Mutations in a nanobody modelled against a WYL domain-containing protein

The starting design was a nanobody of 124 residues that had no reliable placement on its target, a WYL domain-containing protein (possibly one domain of it) from Methanosarcinales archaeon ANME-2c ERB4. All structures and outcomes described here were predicted computationally, and none was tested by experiment.

The target sequence was: MNARICDVIRDRKIIRFSYSGGFRKVEPFCHGISTVGNDMLRGWQIDGYSESGKPQGWKLFRVDMIPRLTITDEAFEGRRPGYTPKDSAMTTVYCHV

The starting nanobody was: QVKLEESGGGSVQTGGSLRLTCAASGRTTSFGFMGWFRQAPGKEREFVSGITSNGRTAGYADSVKGRFTISRDNAKNTVDLQMNSLKPEDTAIYYCAADPNELGSTRADDYDYWGQGTQVTVSS

Predicted starting complex, target first:
Amino acid sequence: MNARICDVIRDRKIIRFSYSGGFRKVEPFCHGISTVGNDMLRGWQIDGYSESGKPQGWKLFRVDMIPRLTITDEAFEGRRPGYTPKDSAMTTVYCHV
Amino acid sequence: QVKLEESGGGSVQTGGSLRLTCAASGRTTSFGFMGWFRQAPGKEREFVSGITSNGRTAGYADSVKGRFTISRDNAKNTVDLQMNSLKPEDTAIYYCAADPNELGSTRADDYDYWGQGTQVTVSS
């Protein structure tokens, strides 16, 4: 469990971080653990790199692959299409919007 | 860079069997969690089964339980789907997908790496 990630989810703060070859600007929605024991972040990416070529939309990030995150002063509403706090990729949800 | 190729598809009568193979190649890093999805005509891709890098099965769709078996050979970088007791409703394009981060998702949208698909047709 990553307390900084739960803080930004609770406070609805937009974050920036480097991940898998590029910078990301993300609305963090849900933090939990996968079936294989990896801590995950579900977020709505609003800008940045995308390997799939879809830079906006739902993304799932492995938390130990986020070396540093920057918490911006920007807030987000916490509403995006298709969001559910019961994320099927996670066996346990630590915190959520 | 990462390449997934499905094989083993074809036509079979109801009650028959097929074995699909997904071969992974590319960079030397682990391909992580690997899964099978299928897409019937006019439907969205649905999760069929998946397997972790250490060989632990992550589950089966209810519609295939008891009939399909997923297995993995890390030395060959392959994942197989043995499909027994096939039914006409199993007719679909079967896709292999890989998740190097081992997220284990059953949602197609969470996968960045896909094969081109192999057709399975089950006649009555």

Residues were numbered sequentially along each chain, without an antibody numbering scheme. Each variant was made from, and compared with, the best design up to that point, called the incumbent.

The first variant carried L103R in the binder's CDR3 loop, where Leu103 had no assignable partner. The calculation favored it, and it became the incumbent. Arg103 lay against target Met40 and Leu60 and hydrogen bonded to the Leu60 backbone, while its own backbone bonded to target Ser34. Arginine's long stem can cover nonpolar surface while its tip donates hydrogen bonds, a combination that probably helped settle the loop.

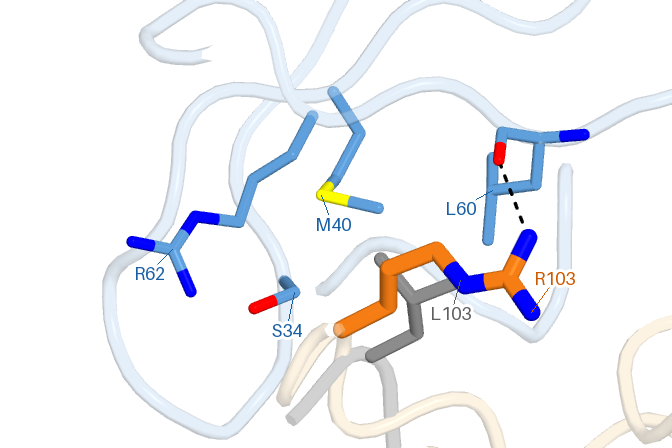
L103R is shown with target Ser34, Met40, Leu60 and Arg62, with the old side chain gray, the new one orange and target residues blue. The close-ups each come from a single predicted structure, whose polar contacts are dashed; a bond that most other predictions lack is treated as absent in the text.

P100V and N101S followed in CDR3. Pro100 had no consistent contact, while Asn101 touched target Met65 and bonded through its backbone to target Arg62. The modelled interface improved, and both mutations were kept. Val100 also lacked a partner and Ser101 only grazed Arg62 and Met65, but binder Glu102 now met target Val36 and binder Arg103 reached Arg62. The benefit may have come from a shift in the loop.

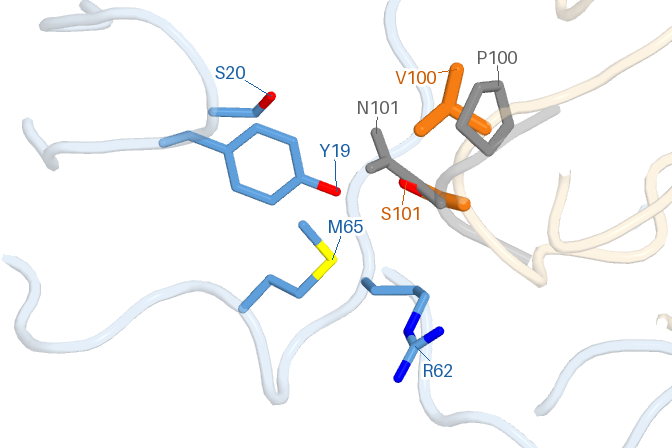
N101S and P100V are shown with target Tyr19, Ser20, Arg62 and Met65.

In CDR1, F33L replaced a phenylalanine resting on target Val36. This variant was strongly disfavored and could not be placed reliably. Leucine is also hydrophobic, so the breadth of the aromatic ring presumably mattered, either for covering Val36 or for supporting the binder's loops.

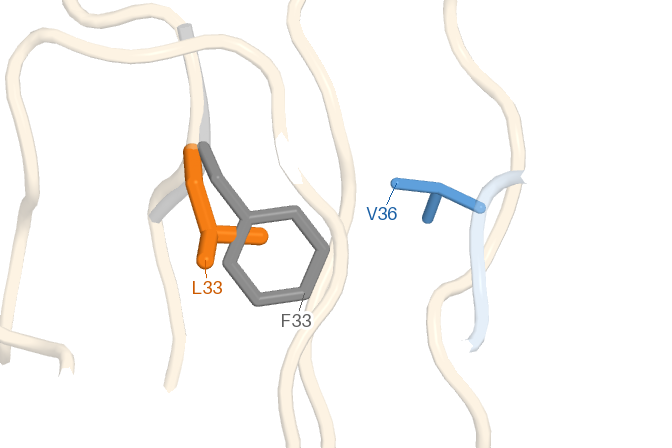
F33L is shown with target Val36, the variant overlaid on the earlier pose.

The next variant combined S101I and R107E in CDR3. Ser101 skimmed target Arg62 and Met65, and Arg107 formed a salt bridge with target Asp87 while lying against the like-charged target Arg42. Predicted binding was much weaker, with no dependable pose. Reversing the charge beside Asp87 was a plausible cause, although the isoleucine could also have been responsible.

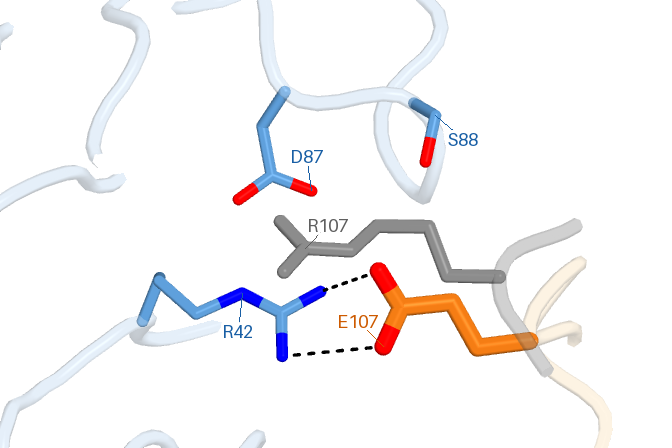
R107E is shown with target Arg42, Asp87 and Ser88.

T57P in CDR2 was then introduced with E102D, R103A and T106P in CDR3. Thr57 had no regular partner. Glu102 touched target Val36 and bonded to Asn38, Arg103 contacted target Ser34, Met40, Leu60 and Arg62, and Thr106 bonded to target Ser88. The variant was predicted to bind more tightly and became the incumbent.

Pro57 stayed out of contact. Asp102 kept a backbone bond to Asn38 and formed a salt bridge with Arg62. Ala103 retained the backbone bond to Ser34 and the contact with Met40 and Leu60, and Pro106 settled against target Ser88 and Ala89. Elsewhere, binder Arg27 and Val100 engaged target Glu51, binder Ser101 bonded to target Tyr19, and binder Arg107 no longer pressed against target Arg42. Removing Arg103 from beside Arg62 may have eased repulsion and made room for the aspartate, but no mutation could be credited alone.

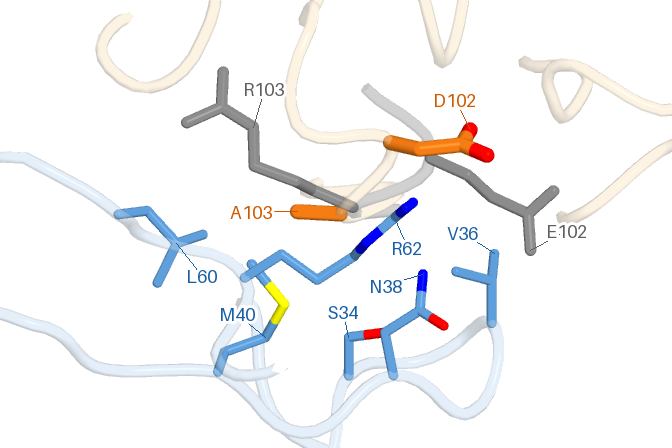
R103A and E102D are shown with target Ser34, Val36, Asn38, Met40, Leu60 and Arg62.

S101I and D102Y altered the serine bonded to target Tyr19 and Arg62 and the aspartate paired with Arg62. The modelled interface deteriorated sharply. Ile101 touched target Leu60, and Tyr102 touched target Val36 while keeping the backbone bond to Asn38. The links to Tyr19 and Arg62 disappeared, as did the contacts of binder Arg27 and Val100 with target Glu51 and of binder Thr52 with Val36. The new nonpolar contacts appeared to be poor compensation.

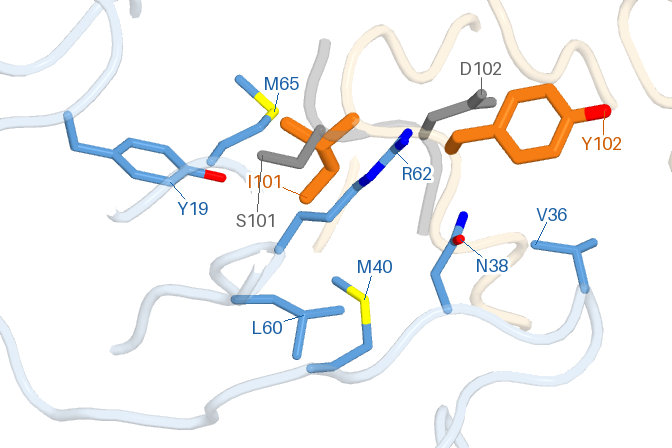
S101I and D102Y are shown with target Tyr19, Val36, Asn38, Met40, Leu60, Arg62 and Met65.

Another variant joined F33I, S101M, R107Y and D112L. The original residues had contacted, respectively, target Val36, Tyr19 and Arg62, Asp87 and Ser88, and Glu51. Together the mutations were expected to hurt greatly. The nanobody adopted a different pose, with Ile33 and Met101 disengaged, Tyr107 against target Glu51 and Ser52, and Leu112 against target Arg42, Trp58 and Gly82. Too many anchors had probably been removed for the earlier arrangement to hold.

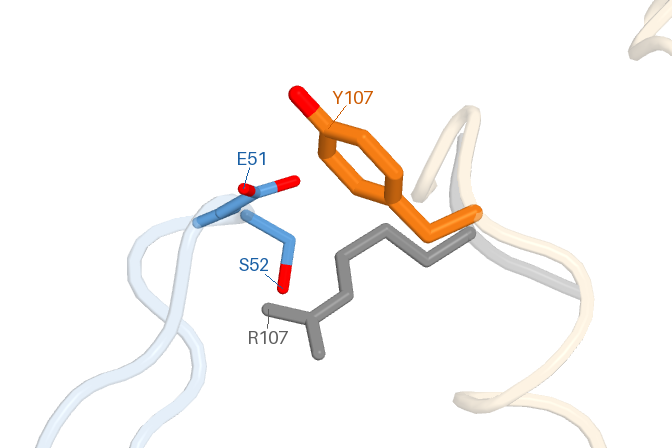
R107Y is shown with target Glu51 and Ser52, the old binder overlaid on the new pose.

A103S, R107L, D110Q and Y113H all fell in CDR3. Ala103 lay on target Met40 and Leu60, Arg107 paired with target Asp87, Asp110 paired with target Arg42, and Tyr113 hydrogen bonded to target Glu51. The calculation heavily disfavored the set and gave no trustworthy placement. Removing the charges behind those salt bridges was a likely contributor, though the mutations could not be separated.

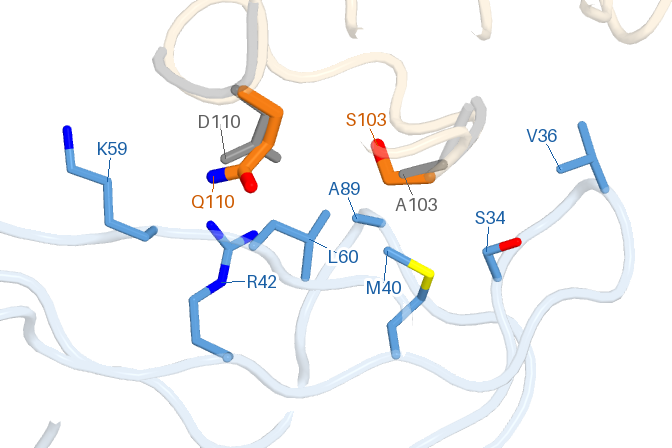
A103S and D110Q are shown with target Ser34, Val36, Met40, Arg42, Lys59, Leu60 and Ala89, the variant overlaid on the earlier pose.

D102N exchanged the aspartate paired with target Arg62 for a neutral residue of nearly the same shape. Weaker binding was predicted. Asn102 preserved the backbone bond to target Asn38 but not the salt bridge, and binder Arg27 and Val100 let go of target Glu51. With shape almost unchanged, the result pointed to the value of negative charge here.

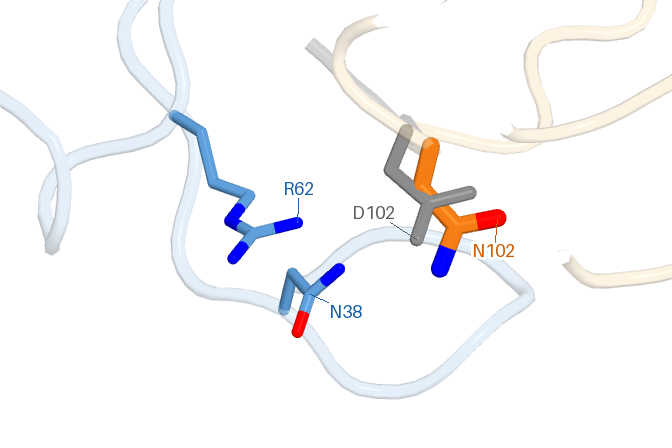
D102N is shown with target Asn38 and Arg62.

D112F placed an aromatic ring where the binder's aspartate had rested against target Glu51. The modelled interface became much poorer. Phe112 touched target Ser52 instead, binder Phe33 left target Val36, and the backbone bond from binder Gly104 to target Thr35 was lost. These distant losses suggested that the bulky ring had disturbed the seating of the nanobody.

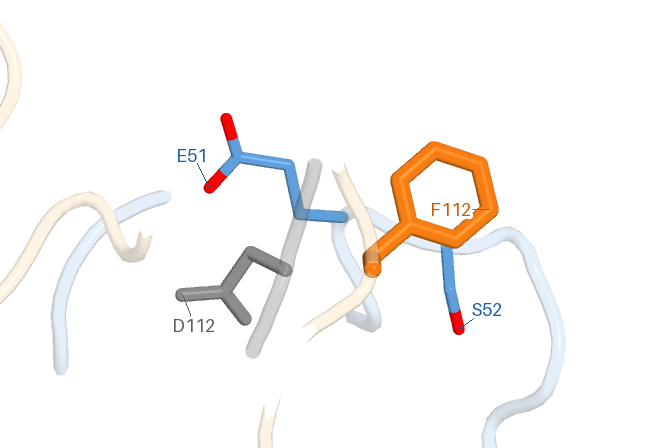
D112F is shown with target Glu51 and Ser52.

A103D and D110I changed the alanine on target Met40 and Leu60 and the aspartate that paired with target Arg42 and touched Leu60. This pair was predicted to bind far more weakly, and its position on the target was uncertain. Either a charge against nonpolar side chains or the removal of Arg42's partner could have accounted for that.

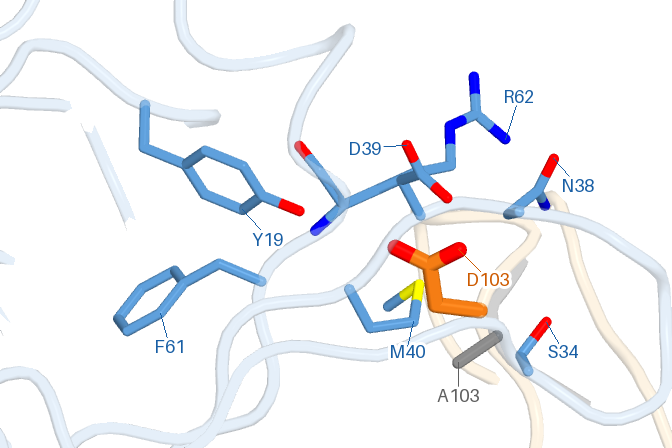
A103D is shown with target Tyr19, Ser34, Asn38, Asp39, Met40, Phe61 and Arg62, the variant overlaid on the earlier pose.

D112E lengthened the binder's acidic side chain beside target Glu51 by one methylene group. The calculation disfavored it. Glu112 still touched Glu51, but binder Val100 no longer did. Since the charge was conserved, the extra length was the likelier problem, in keeping with the larger penalty for phenylalanine.

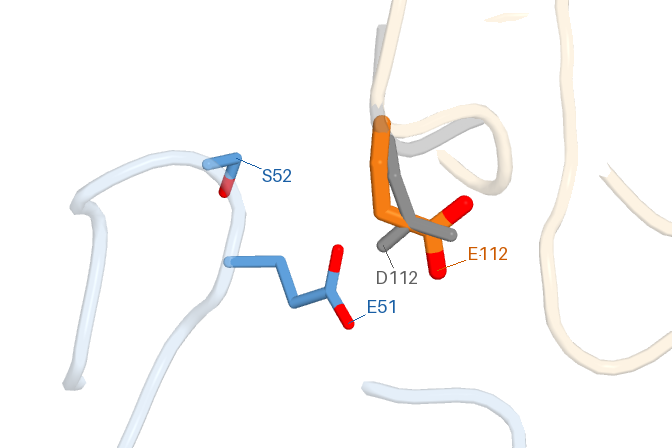
D112E is shown with target Glu51 and Ser52.

With A103N, an amide replaced the methyl group lying on target Met40 and Leu60. The mutation was expected to hurt. Asn103 kept Leu60 but lost Met40 and the backbone bond to target Ser34. Binder Arg27 and Val100 left target Glu51 and binder Arg107 left target Ser88, although binder Asp112 gained target Ser52. Arginine had fitted here earlier, so the likely difficulty was a polar group held close to a nonpolar patch, more than size alone.

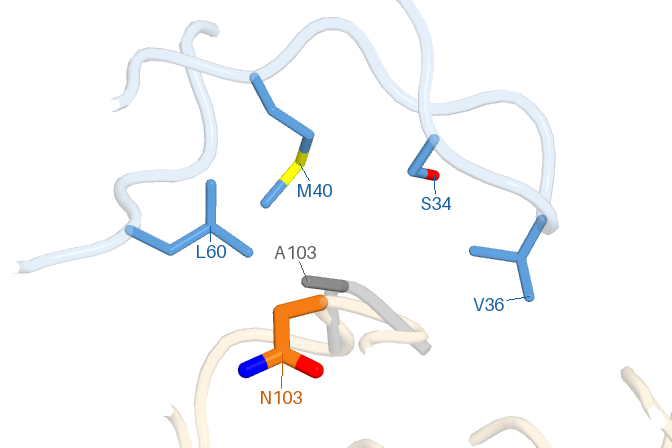
A103N is shown with target Ser34, Val36, Met40 and Leu60.

T29S in CDR1 and A58S in CDR2 were combined with S101V and D102N. Thr29 had no lasting contact and Ala58 brushed target Val36, whereas Ser101 bonded to target Tyr19 and Asp102 paired with target Arg62. Predicted binding fell steeply. The new serines made little or no contact, Val101 traded Tyr19 for target Met65, and Asn102 again lacked the salt bridge. Binder Arg27 and Val100 lost target Glu51, and binder Ala103 lost target Leu60. The penalty exceeded that of D102N alone, perhaps because valine cannot supply serine's hydroxyl bond.

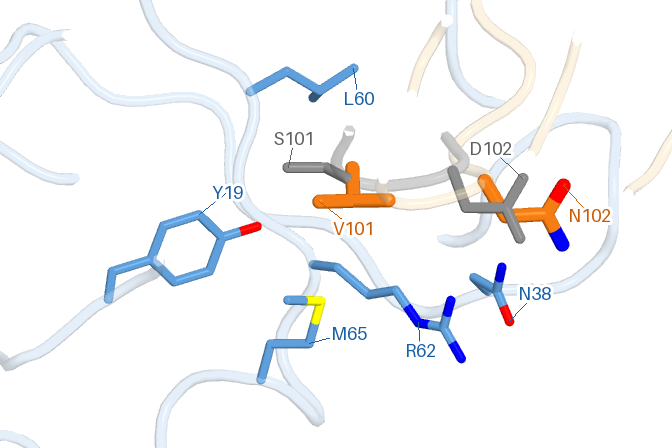
S101V and D102N are shown with target Tyr19, Asn38, Leu60, Arg62 and Met65.

S101R, R107F, D112E and Y113L came next. Ser101 had bonded to target Tyr19 and Arg62, Arg107 had paired with target Asp87, and Asp112 and Tyr113 had contacted target Glu51. The variant was strongly disfavored, and no definite binding mode emerged. D112E was already unfavorable alone, and the other mutations plausibly added to it by removing polar bonds and bringing a positive charge near Arg62.

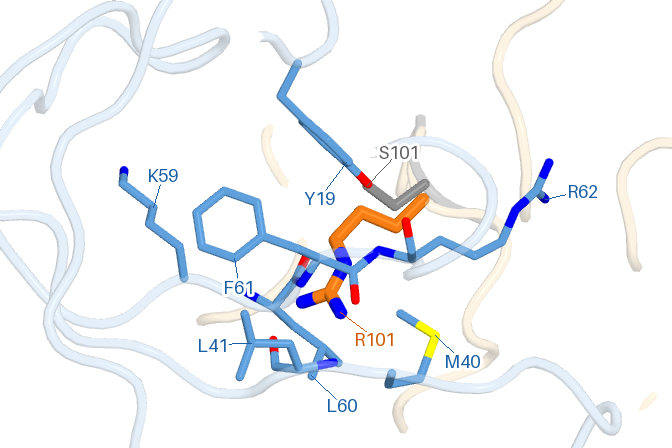
S101R is shown with target Tyr19, Met40, Leu41, Lys59, Leu60, Phe61 and Arg62, the variant overlaid on the earlier pose.

F31I changed a CDR1 phenylalanine that had no persistent contact with the target. It was expected to help, and the variant became the incumbent. Ile31 made no regular contact either, but binder Ser101 gained a hydrogen bond to the backbone of target Leu60. The effect was presumably indirect, and the contacts did not reveal how it arose.

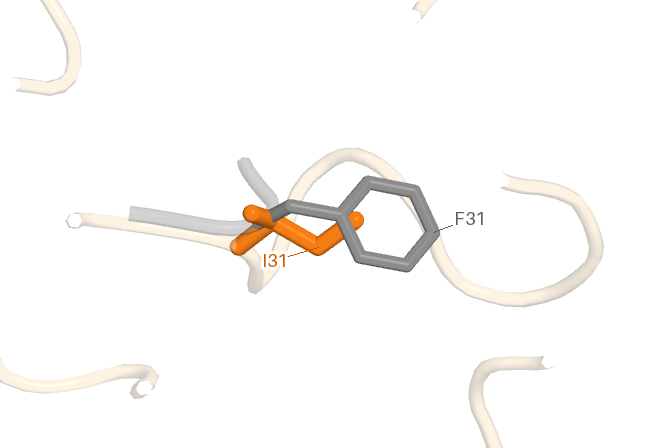
F31I is shown with no target residue near enough to be drawn.

S101F replaced the serine now bonded to target Tyr19 and the Leu60 backbone. The modelled interface deteriorated. Phe101 lay against Tyr19 and target Arg62 and bonded to the latter through its backbone, but the serine's bonds were gone. Binder Asp102 also lost its salt bridge with Arg62, and binder Tyr113 had less contact with target Glu51. The ring probably crowded a site better served by a small hydroxyl.

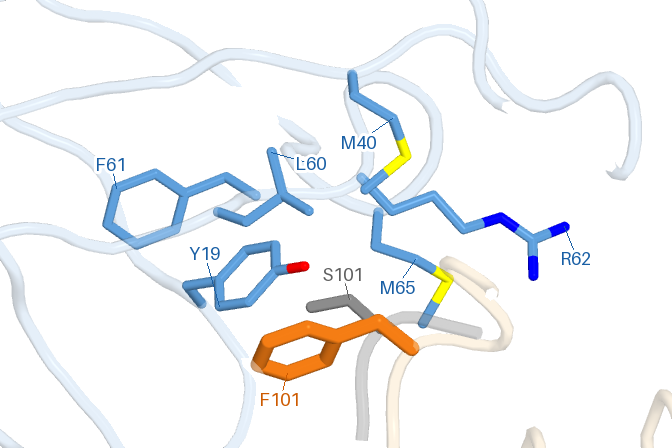
S101F is shown with target Tyr19, Met40, Leu60, Phe61, Arg62 and Met65.

V100S substituted a smaller, polar residue for the valine resting on target Glu51. It was predicted to bind more weakly. Ser100 left Glu51 and only brushed target Ser20 and Met65, which suggested that valine's branched side chain had filled useful space.

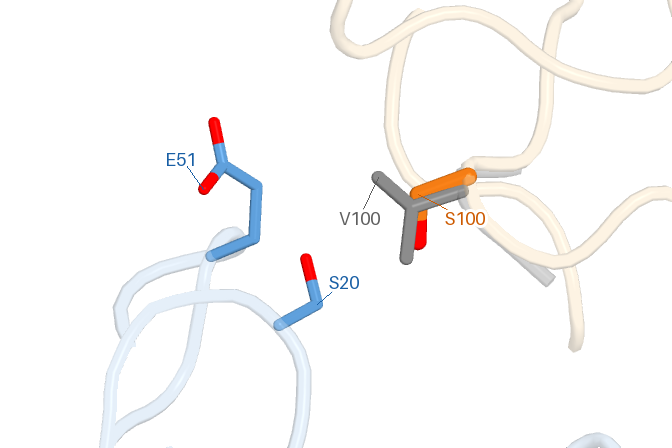
V100S is shown with target Ser20 and Glu51.

The best design overall was therefore the F31I variant, carrying F31I, T57P, P100V, N101S, E102D, L103A and T106P relative to the start. The calculation favored it by a wide margin over the starting nanobody and modelled its interface with confidence.

Its sequence was: QVKLEESGGGSVQTGGSLRLTCAASGRTTSIGFMGWFRQAPGKEREFVSGITSNGRPAGYADSVKGRFTISRDNAKNTVDLQMNSLKPEDTAIYYCAADVSDAGSPRADDYDYWGQGTQVTVSS

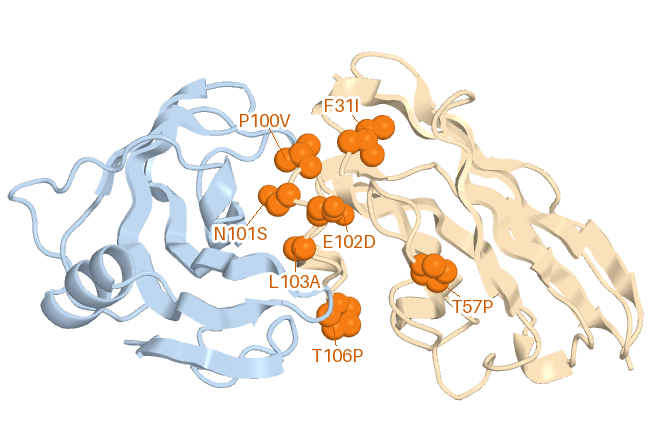
The final complex is shown with the target pale blue, the binder pale orange and side chains that differ from the start as orange spheres.

The predictions favored an interface carried mainly by CDR3, across the target's strands and adjoining loops. Single mutations supported valine at binder position 100 against target Glu51, a small hydroxyl at 101 for target Tyr19 and the Leu60 backbone, and a negative charge at 102 for target Arg62. They also supported alanine at 103 on target Met40 and Leu60, a short aspartate at 112, and an aromatic ring at 33 over target Val36. Away from the contact surface, isoleucine was preferred to phenylalanine at 31.

The salt bridges from binder Arg107 to target Asp87 and binder Asp110 to target Arg42 also appeared worth keeping, as did the bond from binder Tyr113 to target Glu51, although these residues were only mutated in combinations. Binder Arg27 paired with Glu51, binder Thr52 and Arg56 met Val36, and binder Pro106 lay on target Ser88 and Ala89. The binder backbone at 102 to 104 bonded to target Asn38, Ser34 and Thr35. The calculation disfavored added bulk at 101 or 112, a short polar side chain at 103, shrinking the side chains at 33 or 100, and variants that gave up the charged pairs.